An arginine, set in a β-strand between an isoleucine and a methionine, was the only positively charged residue in this site on a peptidase from Alphaproteobacteria. The rest was mostly small or nonpolar side chains on neighboring strands, with a loop carrying an aspartate, an asparagine, a proline and a valine. The binder was a 120-residue nanobody, numbered sequentially along its chain. All structures were modelled and all effects on binding were computed from those models, not measured.

Target sequence: MKRVVGALFAFSLIASSATAQTSIGPGERVQGVLNATDRTLADGSRYDCFTLLAAAGESVVITLRSTEFDAYLSITVGTDCTNPVALGTDDDSAGGNDAQIRMTLGQGPHSFRANAYRAGQGGRYELVVERR

Starting nanobody: QVQLQESGGGLVQAGGSLRLSCAASGSDSTLVYMGWYRQAPGKQRELLASIDSEGRTWYADSVKDRFTISRDNAKNTVYLQINSLKPEDTAVYYCNSADSRDGVYTSPYWGQGTQVTVSS

Predicted structure:
Amino acid sequence: MKRVVGALFAFSLIASSATAQTSIGPGERVQGVLNATDRTLADGSRYDCFTLLAAAGESVVITLRSTEFDAYLSITVGTDCTNPVALGTDDDSAGGNDAQIRMTLGQGPHSFRANAYRAGQGGRYELVVERR
Amino acid sequence: QVQLQESGGGLVQAGGSLRLSCAASGSDSTLVYMGWYRQAPGKQRELLASIDSEGRTWYADSVKDRFTISRDNAKNTVYLQINSLKPEDTAVYYCNSADSRDGVYTSPYWGQGTQVTVSS
């Protein structure tokens, strides 16, 4: 289960094709851990999923920070955070191993994938969503 | 500014097929995402299929066996082949795109839509 800091509706995360995802909103942050029991993409990299329900034209800065793994951040439309067709991705714009995306979102659900860049990597991270 | 124009809609009998097109113009940056949506009266806009600049695709479960997205980069056009059409597929079909500019992603580009009407 990923914890979300702030006022948020949260559900337990269970890996499946219809997996419930932790909600996150603008102005919120979450502390998480990528570990050996987390789901992996086909390339073996570990990830966690977060959902933001966006208002039309909402501008955000999303930052994935970690000192323990190389961060990879992917943003997709909808609730399937393993969708390979991303609106945006980043692996180093916040400096070092941190990832950051600046984006104006359409209305509706978006998935943020907090991902380790390489298979076998994991550890503690923080995901921050700032209103721009 | 990016402009999107959908075409290829129309009236078709159940079981028929249509090929929808979305031509993009006016972009001075790479279009990293193009997606097809539909909206029936009184319903929320629904993502059906998406494709990125490298040709990777995604489909909603409701359509993955009947719809095929493809992209022609030379024409800056994305297509949606919609087969085995059912009356429930009746909707306005929209395309949407995103681009990247100086590290800022923008996803609000929408077309005007094309009507698909499936008669029984």

In the starting model, the binder's CDR3 ran alongside the arginine's strand. Binder Y105 made backbone hydrogen bonds with target R102 and T104, rested against G88, I101 and M103, and hydrogen-bonded to the backbone of T89. Binder V104 lay against R102, and binder S107 made a backbone hydrogen bond with T104.

In CDR2, binder W58 covered target N83, P84 and V85 and hydrogen-bonded to D80, while binder S50 touched V85. Y33 of CDR1 met target V85 and L87, and framework residues Y37 and L47 met target V77. Each round modified the reference, the best design up to that point. Substitutions always refer to the binder.

## Round 1: D52->N

D52->N in CDR2 was disfavored by the calculation. The aspartate had only grazed target P84 and V85. The asparagine kept a faint contact with V85, and binder R56 settled against P84. The exchange removed a negative charge with little change in shape, but these marginal contacts did not explain the loss. D52 stayed.

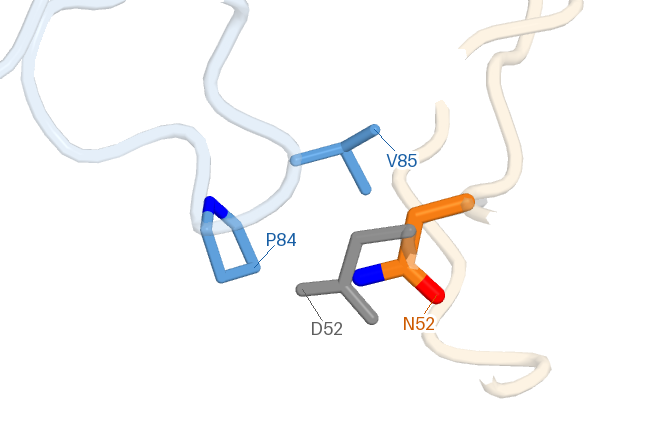
D52->N near target P84 and V85, with the old side chain in gray, the new one in orange and the target's residues in blue. In every panel, a dashed line is a polar contact in that particular model; the text follows the consensus of the predictions, so the two can differ.

## Round 2: V32->T, R56->S, S107->A

The calculation strongly disfavored the combination of V32->T, R56->S and S107->A. In CDR1, the more polar threonine lost the valine's light contact with target A86 and L87. In CDR2, the short serine brushed V85 but no longer reached P84. In CDR3, A107 lay against target T104 without the backbone hydrogen bond seen with serine. Contacts thinned in all three loops, so no single substitution could be blamed. None was kept.

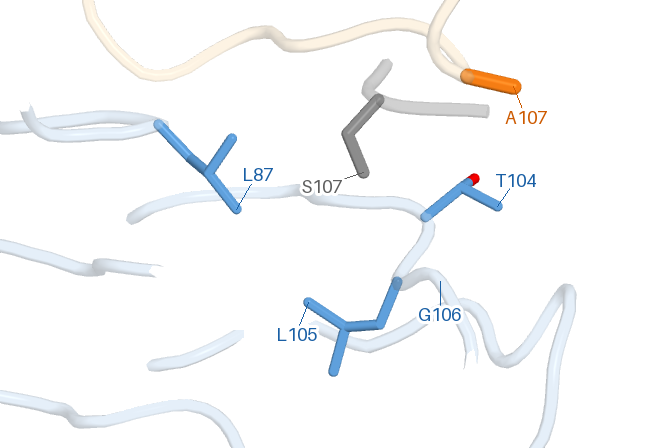
S107->A with target L87, T104, L105 and G106.

## Round 3: Y105->K

Y105->K, alone in CDR3, was heavily disfavored. The tyrosine had lain across target G88, I101 and M103 and reached the T89 backbone, while its main chain paired with R102 and T104. With lysine, the binder could not be placed reliably. A flexible, charged side chain was probably a poor replacement for a flat ring on this nonpolar patch, especially near the positive R102. Y105 was retained.

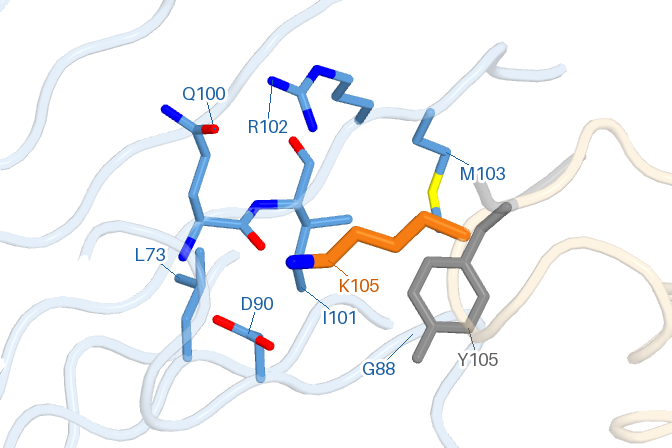
Y105->K laid onto the earlier design's pose, with target residues including G88, I101, R102 and M103.

## Round 4: T30->I, A98->V, V104->E

Together, T30->I, A98->V and V104->E were favored by the calculation. Position 30 in CDR1 made no lasting contact with the target as either residue, and position 98 in CDR3 only skimmed target L87 before and after. E104 kept the valine's contact with target R102 and added a salt bridge to target R132.

An acidic side chain near two arginines was the most visible explanation, although its effect could not be separated from the other two substitutions. All three entered the reference.

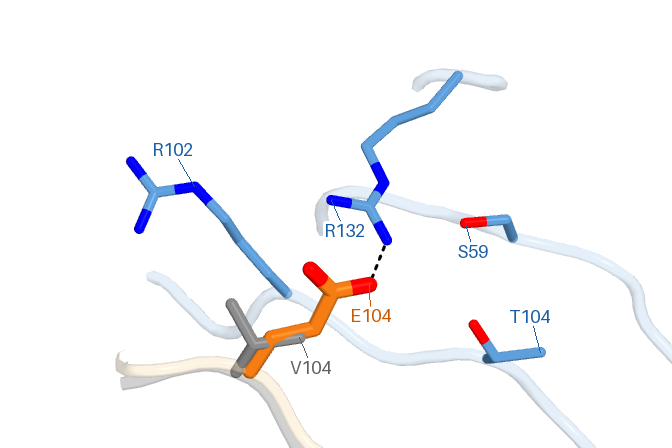
V104->E with target S59, R102, T104 and R132.

## Round 5: S50->R, G103->D

Pairing S50->R in CDR2 with G103->D in CDR3 was strongly disfavored. S50 had sat against target V85, and G103 had just reached target R102. The variant had no dependable binding geometry, so its contacts could not be read. Arginine may have been too large and polar for the space beside V85, or CDR3 may have needed the backbone freedom of glycine. The reference was unchanged.

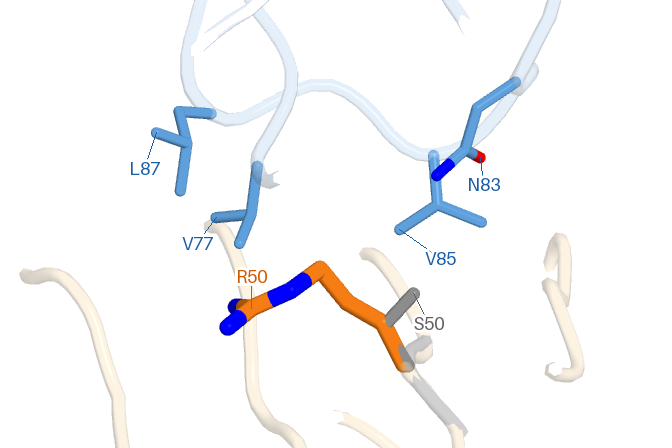
S50->R laid onto the earlier design's pose, with target V77, N83, V85 and L87.

## Round 6: W58->Y, S107->A

The calculation favored W58->Y combined with S107->A. In the reference, W58 now touched only target N83 and V85, and the smaller tyrosine ring did the same. S107 by then simply rested against target T104, as did the alanine. These matching contacts did not account for the gain or show which substitution produced it.

S107->A had also been part of round 2, so that loss had not meant alanine was unacceptable here. Y58 and A107 were carried forward.

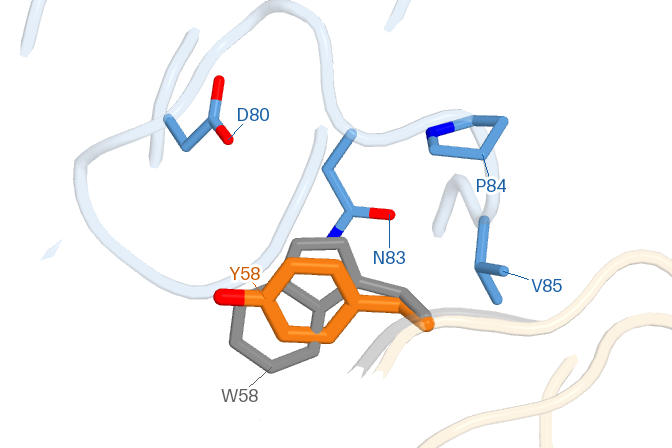
W58->Y with target D80, N83, P84 and V85.

## Round 7: D52->N, Y58->T, G103->P

D52->N, Y58->T and G103->P were, as a set, disfavored by a wide margin. The reference had Y58 against target N83 and V85, with D52 near P84 and V85 and G103 near R102. The variant's placement was too uncertain to assign contacts. D52->N had already been unfavorable alone, and proline could have restricted the CDR3 backbone just before its paired stretch. The threonine's share was unknown. All three were discarded.

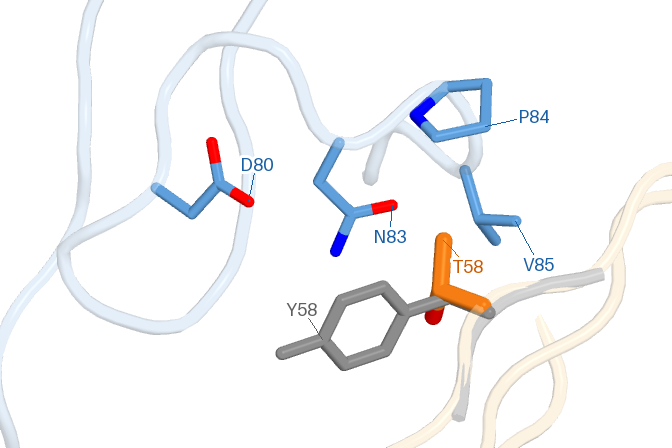
Y58->T laid onto the earlier design's pose, with target D80, N83, P84 and V85.

## Round 8: V32->E, S50->M, E104->Y

The calculation weighed heavily against V32->E with S50->M and E104->Y. No trustworthy arrangement of the complex emerged. The substitutions put a charge where valine had skimmed nonpolar target A86 and L87, added bulk beside target V85, and removed the carboxylate that had paired with target R132. Any of these could have mattered. Both replacements of S50 so far had been much larger than serine, which suggested limited room, but neither was tested alone. The reference stood.

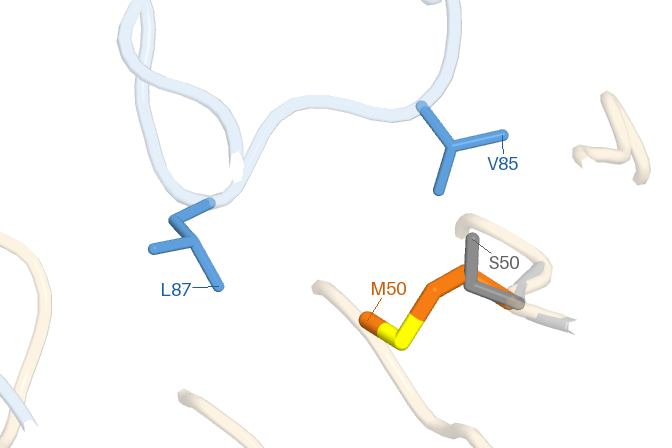
S50->M laid onto the earlier design's pose, with target V85 and L87.

## Round 9: Y58->G, G103->R

Y58->G together with G103->R was strongly disfavored. Without a side chain, position 58 kept only a trace of its contact with target N83 and V85. R103 reached a different area from the glycine, forming a salt bridge with target D92 and lying against S93, to which it hydrogen-bonded.

New polar contacts were thus no guarantee of a better design. The cost may have come from uncovering V85, from losing the glycine in CDR3, or from both. Neither substitution was kept.

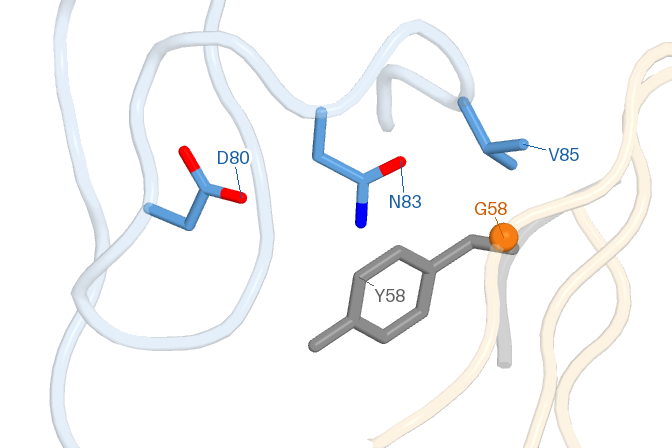
Y58->G with target D80, N83 and V85.

## Round 10: I51->F, Y105->V, A107->L

The trio I51->F, Y105->V and A107->L was disfavored by the calculation. Position 51 in CDR2 still only brushed target V85, and L107 met target T104 as alanine had. V105 preserved the backbone hydrogen bonds with target R102 and T104 and the contacts with L87 and M103, but lost G88, I101 and the hydrogen bond to T89.

Valine suits β-strands and is nonpolar, which may explain why the pairing survived here when the lysine variant could not be placed. Its shorter reach was the likeliest cause of the loss, though it was not isolated. The reference was retained.

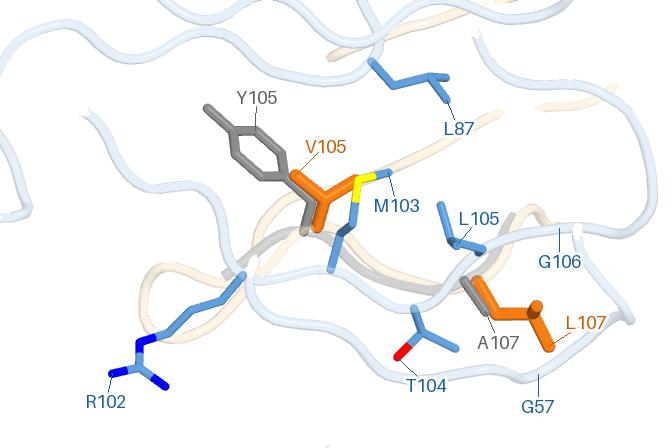
Y105->V and A107->L with target residues including L87, R102, M103 and T104.

## Round 11: S100->Y

The single CDR3 substitution S100->Y was favored. Neither serine nor tyrosine touched the target consistently, so direct contacts offered no explanation. The ring might have helped hold CDR3 in a suitable shape, but that was conjecture. Y100 joined the reference, in whose model E104 still lay against target R102 but no longer showed the salt bridge to R132.

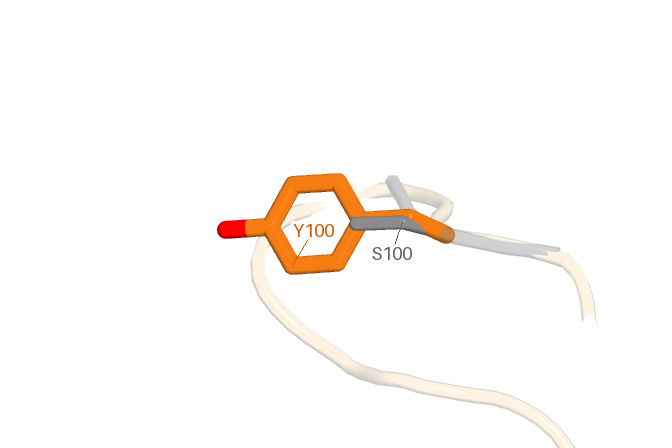
S100->Y, with no target residue close enough to be drawn.

## Round 12: R56->N, Y58->W, E104->V

R56->N, Y58->W and E104->V were sharply disfavored as a group. The binder docked differently. N56 met target T104, whereas the arginine had been near P84 and V85. W58 left N83 and V85 for L87, G88 and M103, a patch that binder Y105 occupied in the reference. V104 lost the contact with target R102. These contacts therefore reflected a rearranged complex more than a better local fit, and the variant was dropped.

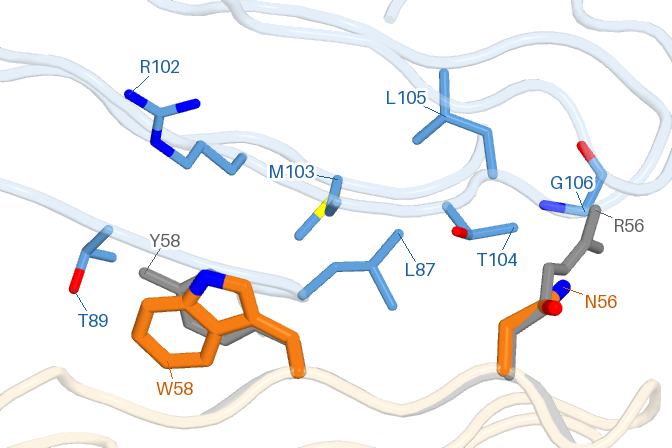
Y58->W and R56->N, with the old binder laid onto the new pose and target residues including L87, M103 and T104.

## Round 13: Y58->S

The calculation was essentially indifferent to Y58->S. Serine kept the contact with target V85 and hydrogen-bonded to N83, against which the ring had rested. Binder L47 also regained contact with target V77. An aromatic ring was evidently not required at position 58, perhaps because a small polar group could satisfy N83 instead. This also suggested that losing the ring did not by itself explain rounds 7 and 9. With no clear gain, Y58 stayed.

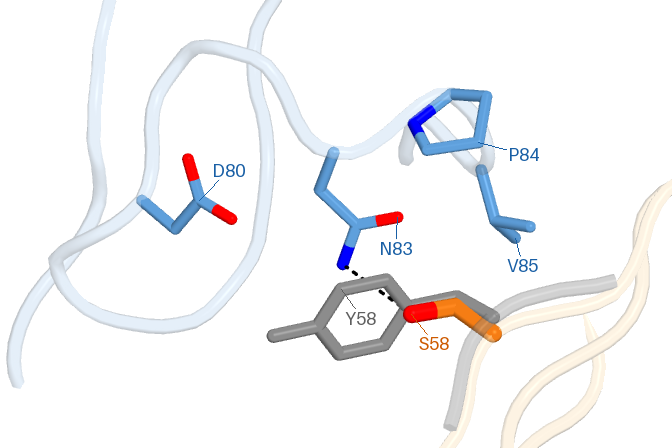
Y58->S with target D80, N83, P84 and V85.

## Round 14: Y58->W, E104->V

Restoring two starting residues, through Y58->W and E104->V, was strongly disfavored. Y58 had covered target N83 and V85, and E104 had adjoined target R102, but the variant's position on the target was left unresolved. Round 12 had therefore not needed R56->N to produce a large loss. The same tryptophan and valine had been accommodated in the starting complex, so their effect seemed to depend on the other accumulated substitutions. Y58 and E104 remained.

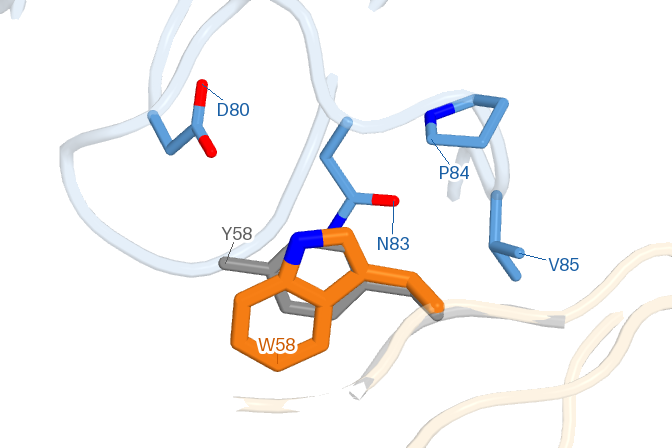
Y58->W laid onto the earlier design's pose, with target D80, N83, P84 and V85.

## Round 15: I51->L

I51->L was neither favored nor disfavored to any clear degree. Both isomers made only glancing contact with target V85, and binder L47 again picked up target V77. Similar size and hydrophobicity at a marginal position were consistent with the lack of effect. I51 was left in place.

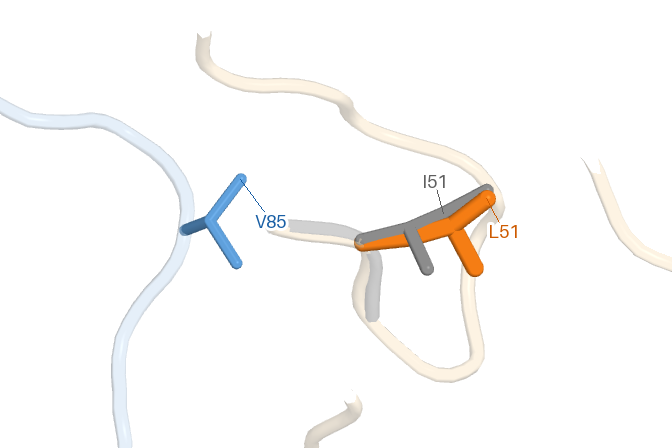
I51->L with target V85.

## Round 16: R56->T, E104->Y

The calculation strongly disfavored R56->T combined with E104->Y. The binder shifted on the target, and neither new residue held a stable contact. Position 56 lost its light touch on target P84 and V85, and position 104 lost target R102. Every variant that removed E104 had fared much worse, consistent with a preference for negative charge near that arginine. Each had carried other substitutions, however, as had every replacement of R56. Both residues were retained.

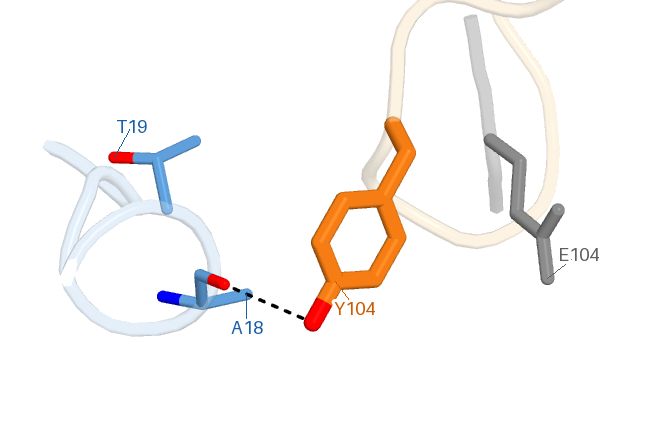
E104->Y, with the old binder laid onto the new pose and target A18 and T19.

## The resulting design

The best design was the reference from round 11, carrying T30->I, W58->Y, A98->V, S100->Y, V104->E and S107->A. The calculation favored it strongly over the starting nanobody, and its interface was predicted with confidence.

Final nanobody: QVQLQESGGGLVQAGGSLRLSCAASGSDSILVYMGWYRQAPGKQRELLASIDSEGRTYYADSVKDRFTISRDNAKNTVYLQINSLKPEDTAVYYCNSVDYRDGEYTAPYWGQGTQVTVSS

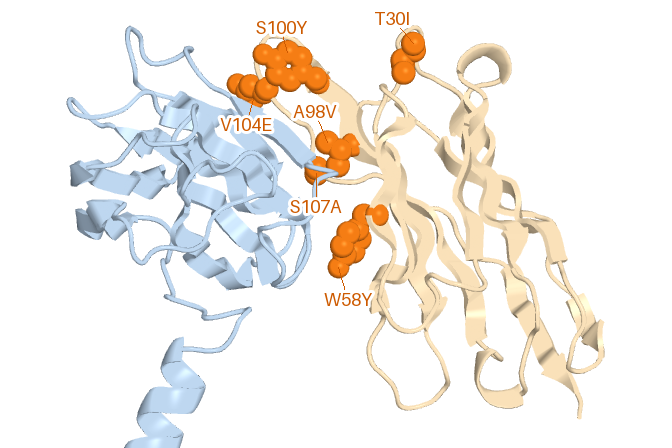
The whole final complex, with the target in pale blue, the binder in pale orange and the side chains that differ from the start as orange spheres.

## What the target wanted from a binder

The predictions favored a CDR3 paired through its backbone with target R102 and T104. Binder position 105 was central and did best as tyrosine, whose ring covered target L87, G88, I101 and M103 and which hydrogen-bonded to the T89 backbone. Glutamate was preferred at binder position 104 beside target R102, although it was never tested in isolation. Binder A107 and P108 extended the interface over target T104 and G106.

Around target V85, the predictions favored keeping binder Y33, which also met L87 and was never varied, a small residue at position 50, and tyrosine or serine at position 58 facing target N83. Binder Y100 and D52 were preferred over serine and asparagine, respectively, for reasons the contacts did not reveal.

The clearest substitution to avoid was Y105->K. The predictions also went against combinations that enlarged binder S50, replaced V32, R56, G103 or E104, shortened Y105, or put glycine, threonine or a restored tryptophan at position 58, although individual blame in those combinations remained uncertain.